# Exploring an antibody interface with a clostridial HIT domain-containing protein

The target is a HIT domain-containing protein from Clostridia.

Target sequence: MDCIFCKIANGEIPSSKVYEDDKILAFNDLNPVAPYHILVIPKKHYASILDVPAEEMGIIADIHNAINTIAKEKGFDKTGFRIINNCGEDGGQEVKHIHYHVLAGKKLPNYEAEEK

Starting antibody Fv, numbered sequentially along each chain: VH: DVQLQESGPSLVKPSQTLSLTCSVTGDSVSSGVWSWIRKFPGNRLEYMGFVLFNGKTNYNPSLKSRISITRDTSKNQYYLDLNSVTTEDTATYYCANYALSYWGQGTLVTVSA VL: DIVLTQSPATLSVTPGNSVSLSCRASQSIGKFLHWYQQKSHESPRLLIKYASQRASGIPSRFSGSGSGTDFTLSINSVETEDFGMYFCQQNKQLLPTFGGGTKLEIK

Predicted structure:
Amino acid sequence: MDCIFCKIANGEIPSSKVYEDDKILAFNDLNPVAPYHILVIPKKHYASILDVPAEEMGIIADIHNAINTIAKEKGFDKTGFRIINNCGEDGGQEVKHIHYHVLAGKKLPNYEAEEK
Amino acid sequence: DVQLQESGPSLVKPSQTLSLTCSVTGDSVSSGVWSWIRKFPGNRLEYMGFVLFNGKTNYNPSLKSRISITRDTSKNQYYLDLNSVTTEDTATYYCANYALSYWGQGTLVTVSA
Amino acid sequence: DIVLTQSPATLSVTPGNSVSLSCRASQSIGKFLHWYQQKSHESPRLLIKYASQRASGIPSRFSGSGSGTDFTLSINSVETEDFGMYFCQQNKQLLPTFGGGTKLEIK
Repeated sequence: MDCIFCKIANGEIPSSKVYEDDKILAFNDLNPVAPYHILVIPKKHYASILDVPAEEMGIIADIHNAINTIAKEKGFDKTGFRIINNCGEDGGQEVKHIHYHVLAGKKLPNYEAEEK
Repeated sequence: DVQLQESGPSLVKPSQTLSLTCSVTGDSVSSGVWSWIRKFPGNRLEYMGFVLFNGKTNYNPSLKSRISITRDTSKNQYYLDLNSVTTEDTATYYCANYALSYWGQGTLVTVSA
Repeated sequence: DIVLTQSPATLSVTPGNSVSLSCRASQSIGKFLHWYQQKSHESPRLLIKYASQRASGIPSRFSGSGSGTDFTLSINSVETEDFGMYFCQQNKQLLPTFGGGTKLEIK
């Protein structure tokens, strides 16, 4: 598989790592939009949330547990953060490996209508 | 099976540029991330830097602007240039993939007047 | 930069005995710590990845432990083929760094 996130997960591509366990890797986004912009991925390849079999949905809980650990370690558990999972083209998913964005460290913008 | 082979001069004079080549077989220089590492007398290892599949590089700050890592994808090779060498740059130089799971044999480069 | 400090610098052991090698990081690196062996006239070989996971083909007498700042490589019942240099390496940052090494030698 020629997946860039799989290569990051197996150490073939450099990343600035934030968290790792047997199933989960978290690393800093190279083009951050907030003081903390962390990508959280399963090491196993799933193209999107739609591709996670029902019996494997425990991986999503593992992702959220990792996010809670990161939030406490970085201190934004006290100030707040946003978790975003994009799915498909209209959702803005750019890499076909399920990933969660964690944004923190500033007041995040509200959802807005399409810009004119 | 991935193999890496260093080549270049074994003796370089102070103030000159040390230039080495790594030839890669069993994988493509254009699809991987490739490293240079050196081992000083006394067995200390120093990671020098890497070049990504898109040509971008990241260098050890201690080497400042003296280092350049480049590649030639048509020859499946990547290169180390280290400018303005001193005797302190005497070391065995290794090429390796970024994961450091495949290493070349190493080549001793002596910097001596 | 994350500095890795290995101790002892040299460790003398009689084959059959067990040893532990230490690596300490200047700041927390989680489990992003790896161990390499380098025998005379050979290139480094990966032994342990992510603090505790043996690389493919590595004998079970090698084991790793630790997280955060303090890490240990253990070799149970050292064999004559185990003598050489041992390095820890971190890849928490984009640019890896190595420890100073421990030389394992025959007593």

All structures here, and all gains, losses and ties in binding, are computed rather than measured.

## Trial 1: VH F53E and Y98R

VH Phe53 rests against target Ile13, and VH Tyr98 against Ile13 and Pro14. Is replacing them with glutamate and arginine a predicted upgrade over the starting design?

Result: No, it is a large downgrade. No reliable pose emerges. Two charged side chains are probably poor substitutes for aromatic rings on this nonpolar patch.

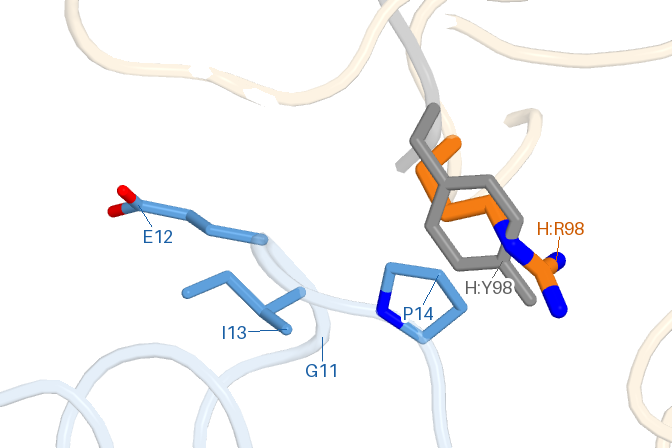
VH Y98R near target Ile13 and Pro14, with the old side chain gray, the new one orange and target residues blue. Throughout, dashed lines are the polar contacts of just the one model drawn; only those that persist from model to model count as bonds in the text.

## Trial 2: VH F53E and Y98W, VL F32G and L94H

Alongside the same two VH positions, this trial changes VL Phe32, which lies against target Lys17, Glu20 and Leu25, and VL Leu94, which meets Pro14 and Ser15. Does the modelled variant hold the target more tightly?

Result: Seemingly not; its grip loosens greatly, and its placement is uncertain. Tryptophan keeps an aromatic ring, but the other replacements remove nonpolar surface, which may outweigh it.

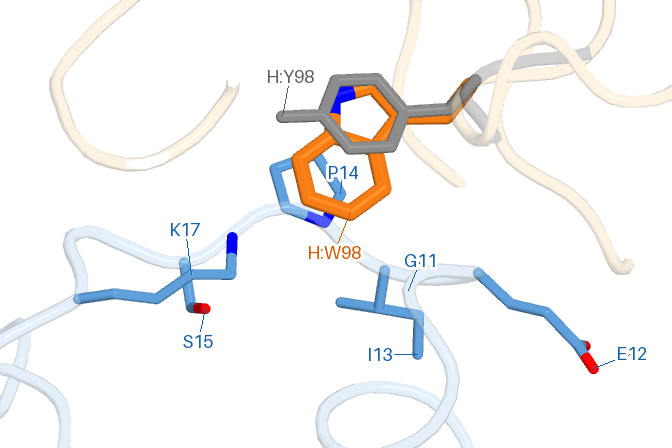
VH Y98W, overlaid on the earlier pose, near target Ile13 and Pro14.

## Trial 3: VH Y98T, VL N91K

VH Tyr98 covers target Ile13 and Pro14, while the backbone of VL Asn91 hydrogen-bonds to target Lys17. Threonine and lysine in their place: keep or toss?

Result: Toss; predicted binding worsens sharply, with no dependable pose. Threonine has less reach than tyrosine, and the added lysine might repel target Lys17.

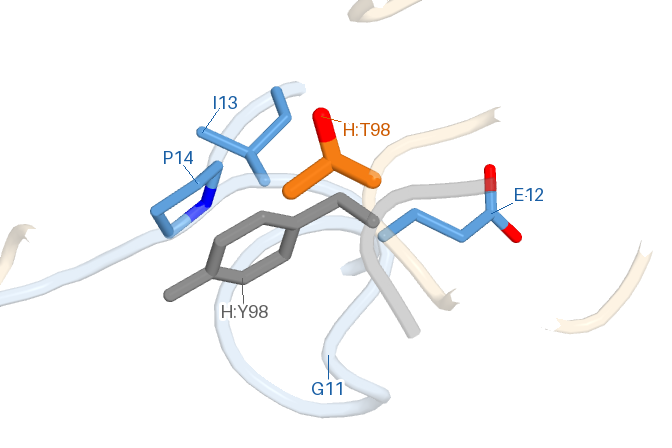
VH Y98T beside target Ile13 and Pro14.

## Trial 4: VH Y98K, VL Y50F

Lysine replaces the VH ring over target Ile13 and Pro14. VL Tyr50, which only grazes target Ala9, Asn10 and Gly11, loses its hydroxyl. Does this weaken predicted binding?

Result: Yes, severely. The binder has no convincing placement. Losing the VH ring is a plausible cause, though the VL hydroxyl could also matter.

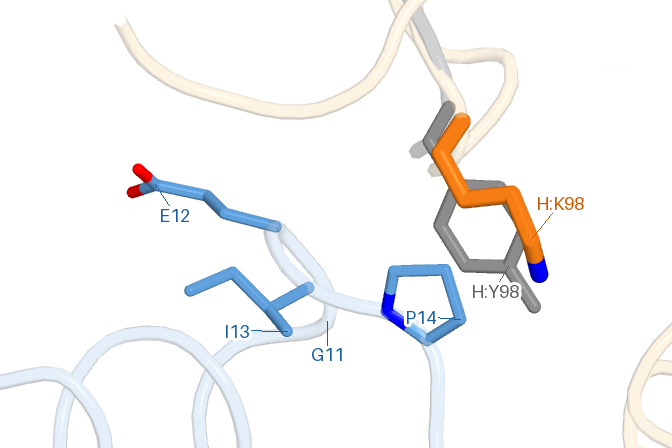
VH Y98K, overlaid on the earlier pose, near target Ile13 and Pro14.

## Trial 5: VH F50Y, VL N91D

VH Phe50, which sits against target Pro14, gains a hydroxyl. VL Asn91, bonded through its backbone to target Lys17, becomes acidic. Is this a predicted upgrade?

Result: Yes, and both replacements enter the working design. VH Tyr50 still meets Pro14, and VL Asp91 keeps the backbone hydrogen bond. A negative charge near Lys17 might help, but no salt bridge appears, and these unchanged contacts do not explain the gain.

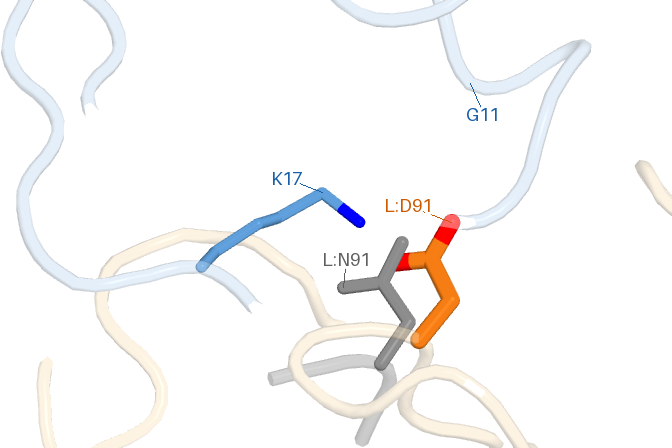
VL N91D with target Gly11 and Lys17.

## Trial 6: VH V33I, Y50I and A99L, VL K92Y

In VH, Val33 touches target Ile13 and Pro14, Tyr50 touches Pro14, and Ala99 skims Gly11. VL Lys92 lies along target Lys17, with a hydrogen bond joining their backbones. With all four replaced, is the modelled hold tighter?

Result: Seemingly not; it is far looser than the working design's, with no trustworthy pose. Enlarging three side chains while removing the VH Tyr50 ring may spoil a close fit.

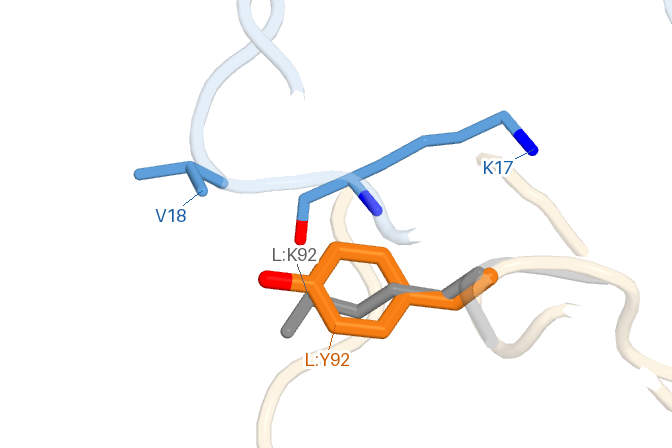
VL K92Y, overlaid on the earlier pose, near target Lys17 and Val18.

## Trial 7: VH F53L, VL K92L

Leucine replaces both VH Phe53, on target Ile13, and VL Lys92, which packs against and backbone-bonds to target Lys17. Keep or toss?

Result: Toss; computed binding falls steeply and the pose is unresolved. Leucine can make the same backbone bond, so side-chain shape or charge probably matters at one or both positions.

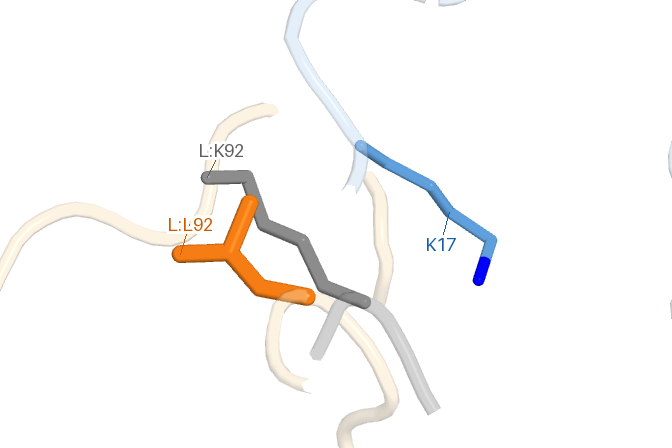
VL K92L beside target Lys17.

## Trial 8: VH V33L, VL L94P

VH Val33 contacts target Ile13 and Pro14, and VL Leu94 contacts Pro14 and Ser15. Do leucine and proline, respectively, weaken predicted binding?

Result: Yes, by a wide margin, leaving no credible pose. Both sites stay nonpolar, but leucine may crowd the space valine fills, and proline may distort the third VL binding loop.

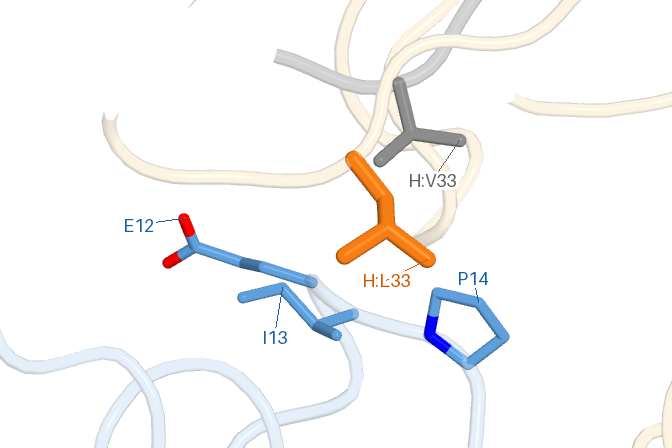
VH V33L near target Ile13 and Pro14.

## Trial 9: VH Y50I and Y98M, VL F32K and Y50H

VH Tyr50 and Tyr98 both meet target Pro14, with Tyr98 also on Ile13. VL Phe32 covers target Lys17, Glu20 and Leu25, and in the working design VL Tyr50 hydrogen-bonds to the backbone of target Asn10. Is replacing these four rings a predicted upgrade?

Result: No, it is a major downgrade, and no arrangement is modelled with confidence. Losing so many broad contact surfaces together probably undermines the fit.

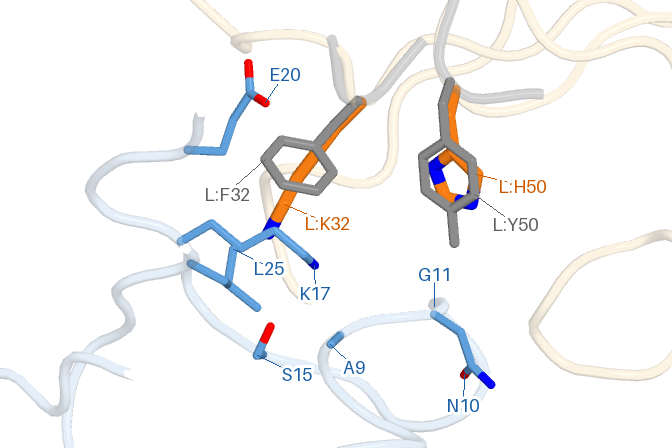
VL F32K and Y50H, overlaid on the earlier pose, near target Asn10, Lys17, Glu20 and Leu25.

## Trial 10: VH Y98R, VL G30K, F32N and L94V

VL Gly30 has no consistent target contact. The others do: VH Tyr98 with Ile13 and Pro14, VL Phe32 with Lys17, Glu20 and Leu25, and VL Leu94 with Pro14 and Ser15. Does the variant grip more tightly in the prediction?

Result: Seemingly not; the grip slackens drastically and the pose is in doubt. Trading two rings for polar groups and shortening leucine likely costs packing on both chains.

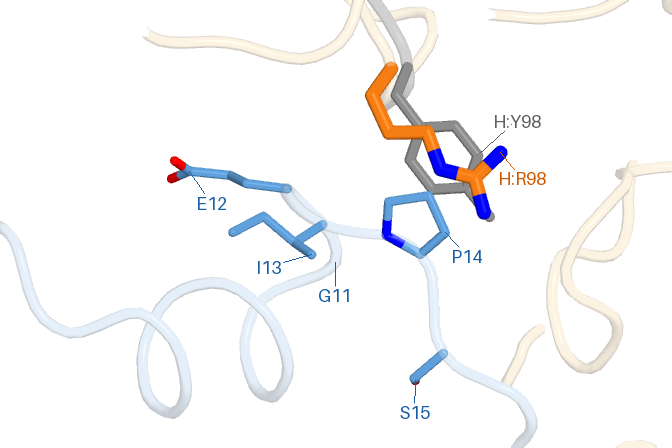
VH Y98R, overlaid on the earlier pose, near target Ile13 and Pro14.

## Trial 11: VH Y98T, VL Q93E

Threonine again replaces VH Tyr98 over target Ile13 and Pro14, now paired with glutamate for VL Gln93, which brushes target Ser15. Keep or toss?

Result: Toss; predicted binding worsens. VL Glu93 gains a hydrogen bond to target Ser16, while VH Thr98 keeps Pro14 but loses Ile13. The new bond apparently cannot pay for the lost packing, suggesting that tyrosine's reach across both residues matters.

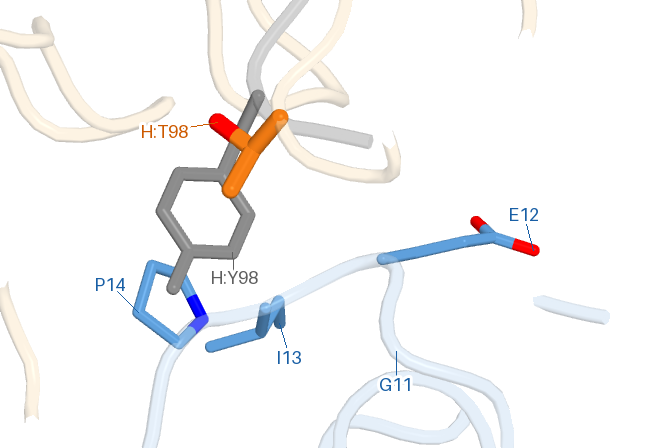
VH Y98T with target Ile13 and Pro14.

## Trial 12: VL D91N and L94M

VL Asp91, backbone-bonded to target Lys17, reverts to asparagine. VL Leu94, against target Pro14 and Ser15, becomes methionine. Does this weaken predicted binding?

Result: No, binding looks about the same, and the working design stays unchanged. VL Asn91 keeps the bond, and Met94 extends its contacts to target Ser16 and Leu30. Either both replacements are nearly neutral or their effects cancel; wider contact does not guarantee a gain.

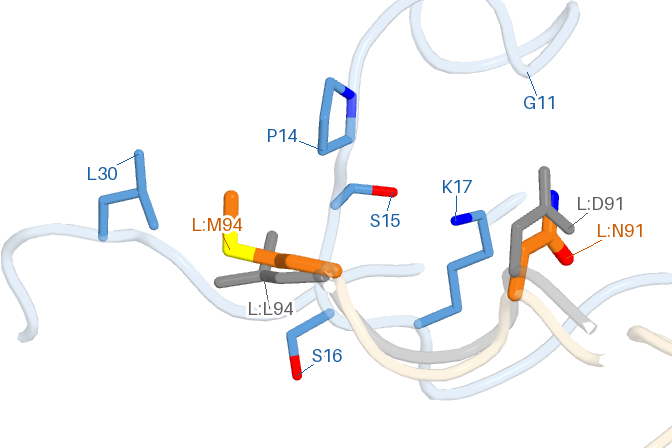
VL L94M and D91N near target Pro14, Ser15, Ser16, Lys17 and Leu30.

## Trial 13: VH V33L, VL F32V

VH Val33, on target Ile13 and Pro14, grows to leucine. VL Phe32, on target Lys17, Glu20 and Leu25, shrinks to valine. Is this a predicted upgrade?

Result: No, it is a steep downgrade without a reliable pose. As in trial 8, staying nonpolar is not enough. Crowding in VH, a gap in VL, or both could be responsible.

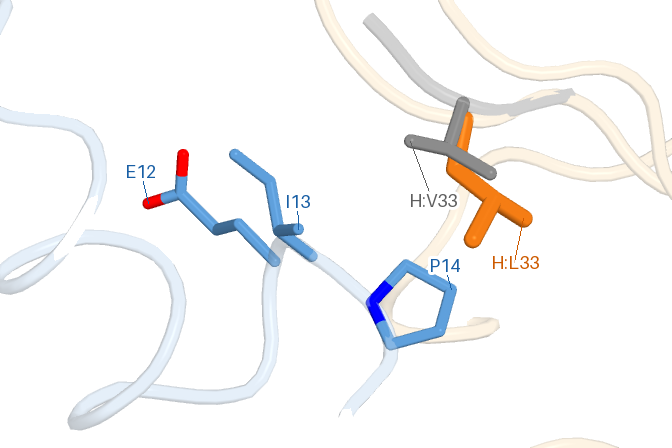
VH V33L, overlaid on the earlier pose, near target Ile13 and Pro14.

## Trial 14: VH S31D and Y98V, VL Y50W and D91P

VH Ser31 lightly touches target Lys7, and VH Tyr98 covers Ile13 and Pro14. VL Tyr50 bonds to the target's Asn10 backbone, and the VL Asp91 backbone bonds to Lys17. Do these four replacements tighten the modelled hold?

Result: Seemingly not; it becomes much weaker, with no settled placement. Valine may fall short of Ile13, tryptophan lacks tyrosine's hydroxyl, and proline restricts the backbone. Any of these could contribute.

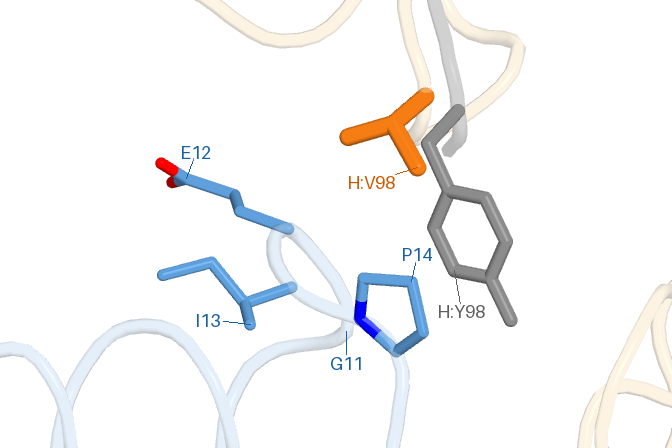
VH Y98V, overlaid on the earlier pose, near target Ile13 and Pro14.

## Trial 15: VH A99S, VL G30L

VH Ala99 just grazes target Gly11, and VL Gly30 makes no lasting contact. Serine and leucine in their place: keep or toss?

Result: Keep; predicted binding improves, and both join the working design. VH Ser99 still only grazes Gly11, but VL Leu30 now rests against Tyr19 on a target strand. VL Leu94 also picks up the target's own Leu30. Added nonpolar packing is the likely benefit, although neither replacement is tested alone.

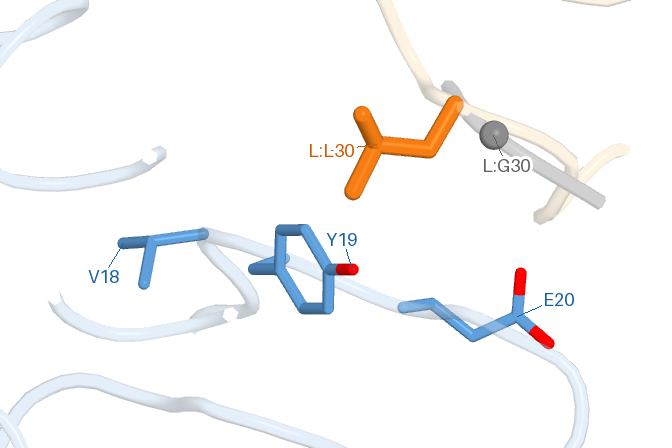
VL G30L near target Val18, Tyr19 and Glu20.

## Trial 16: VH L52D, VL K31R, Q93E and L94I

VH Leu52 has no stable target contact. In VL, Lys31 brushes target Glu20, Gln93 brushes Ser15, and Leu94 meets target Pro14, Ser15 and Leu30. Does replacing all four weaken predicted binding?

Result: No, it strengthens it, and all four are carried forward. VL Arg31 forms salt bridges with target Glu20 and Asp22, despite lying near the like-charged Lys43. VL Glu93 hydrogen-bonds to Ser16, as in trial 11, while VL Ile94 keeps Pro14 and Ser15 but loses target Leu30. VH Asp52 makes no steady contact.

Nearby, VL Leu30 gains packing against target Lys17 as VL Lys92 loses it. The new polar bonds plausibly drive the gain, but their individual shares are unknown.

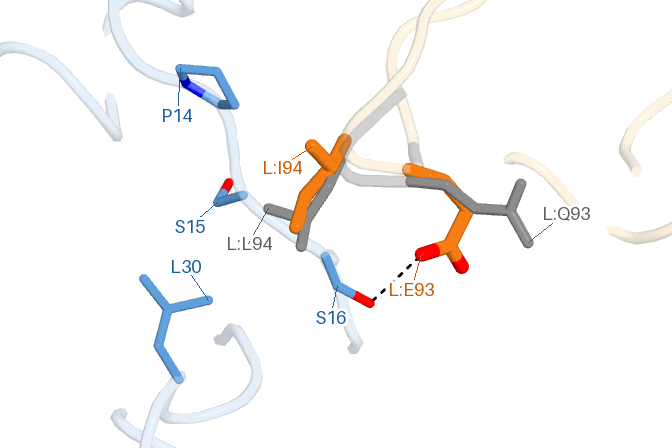
VL L94I and Q93E near target Pro14, Ser15, Ser16 and Leu30.

## What the predictions favor

The best design comes from trial 16, with a confidently modelled interface and far better predicted binding than the start. It carries VH F50Y, L52D and A99S, and VL G30L, K31R, N91D, Q93E and L94I.

Final design: VH: DVQLQESGPSLVKPSQTLSLTCSVTGDSVSSGVWSWIRKFPGNRLEYMGYVDFNGKTNYNPSLKSRISITRDTSKNQYYLDLNSVTTEDTATYYCANYSLSYWGQGTLVTVSA VL: DIVLTQSPATLSVTPGNSVSLSCRASQSILRFLHWYQQKSHESPRLLIKYASQRASGIPSRFSGSGSGTDFTLSINSVETEDFGMYFCQQDKEILPTFGGGTKLEIK

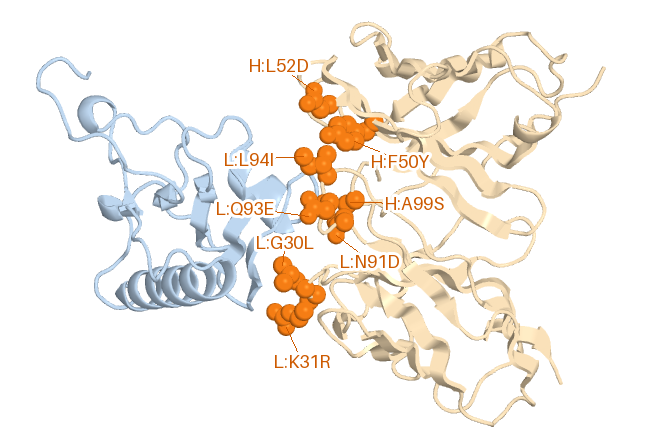
The whole final complex, with the target pale blue, the binder pale orange and side chains that differ from the start as orange spheres.

The predictions favor close nonpolar packing around the target's Ile13 and Pro14 loop. This comes from a compact VH Val33, aromatic rings at VH 50, 53 and 98, and an aliphatic side chain at VL 94. VH Phe53 also reaches target Ile4 in the final model. A second patch suits VL Phe32 against target Lys17, Glu20 and Leu25, with VL Leu30 against Lys17 and Tyr19.

The favored polar contacts are VL Arg31 with target Glu20 and Asp22, VL Glu93 with Ser16, and VL Tyr50 with the Asn10 backbone. VL 91 and 92 hold Lys17 through their backbones, and position 91 accommodates either aspartate or asparagine.

The models argue against replacing the contacting rings with small or charged residues, enlarging VH Val33, or putting proline at VL 91 or 94. Every variant lacking VH Tyr98 fares worse, though all these warnings come from combined replacements. The best-supported approach is to preserve the aromatic core and add packing and complementary charge around its edge.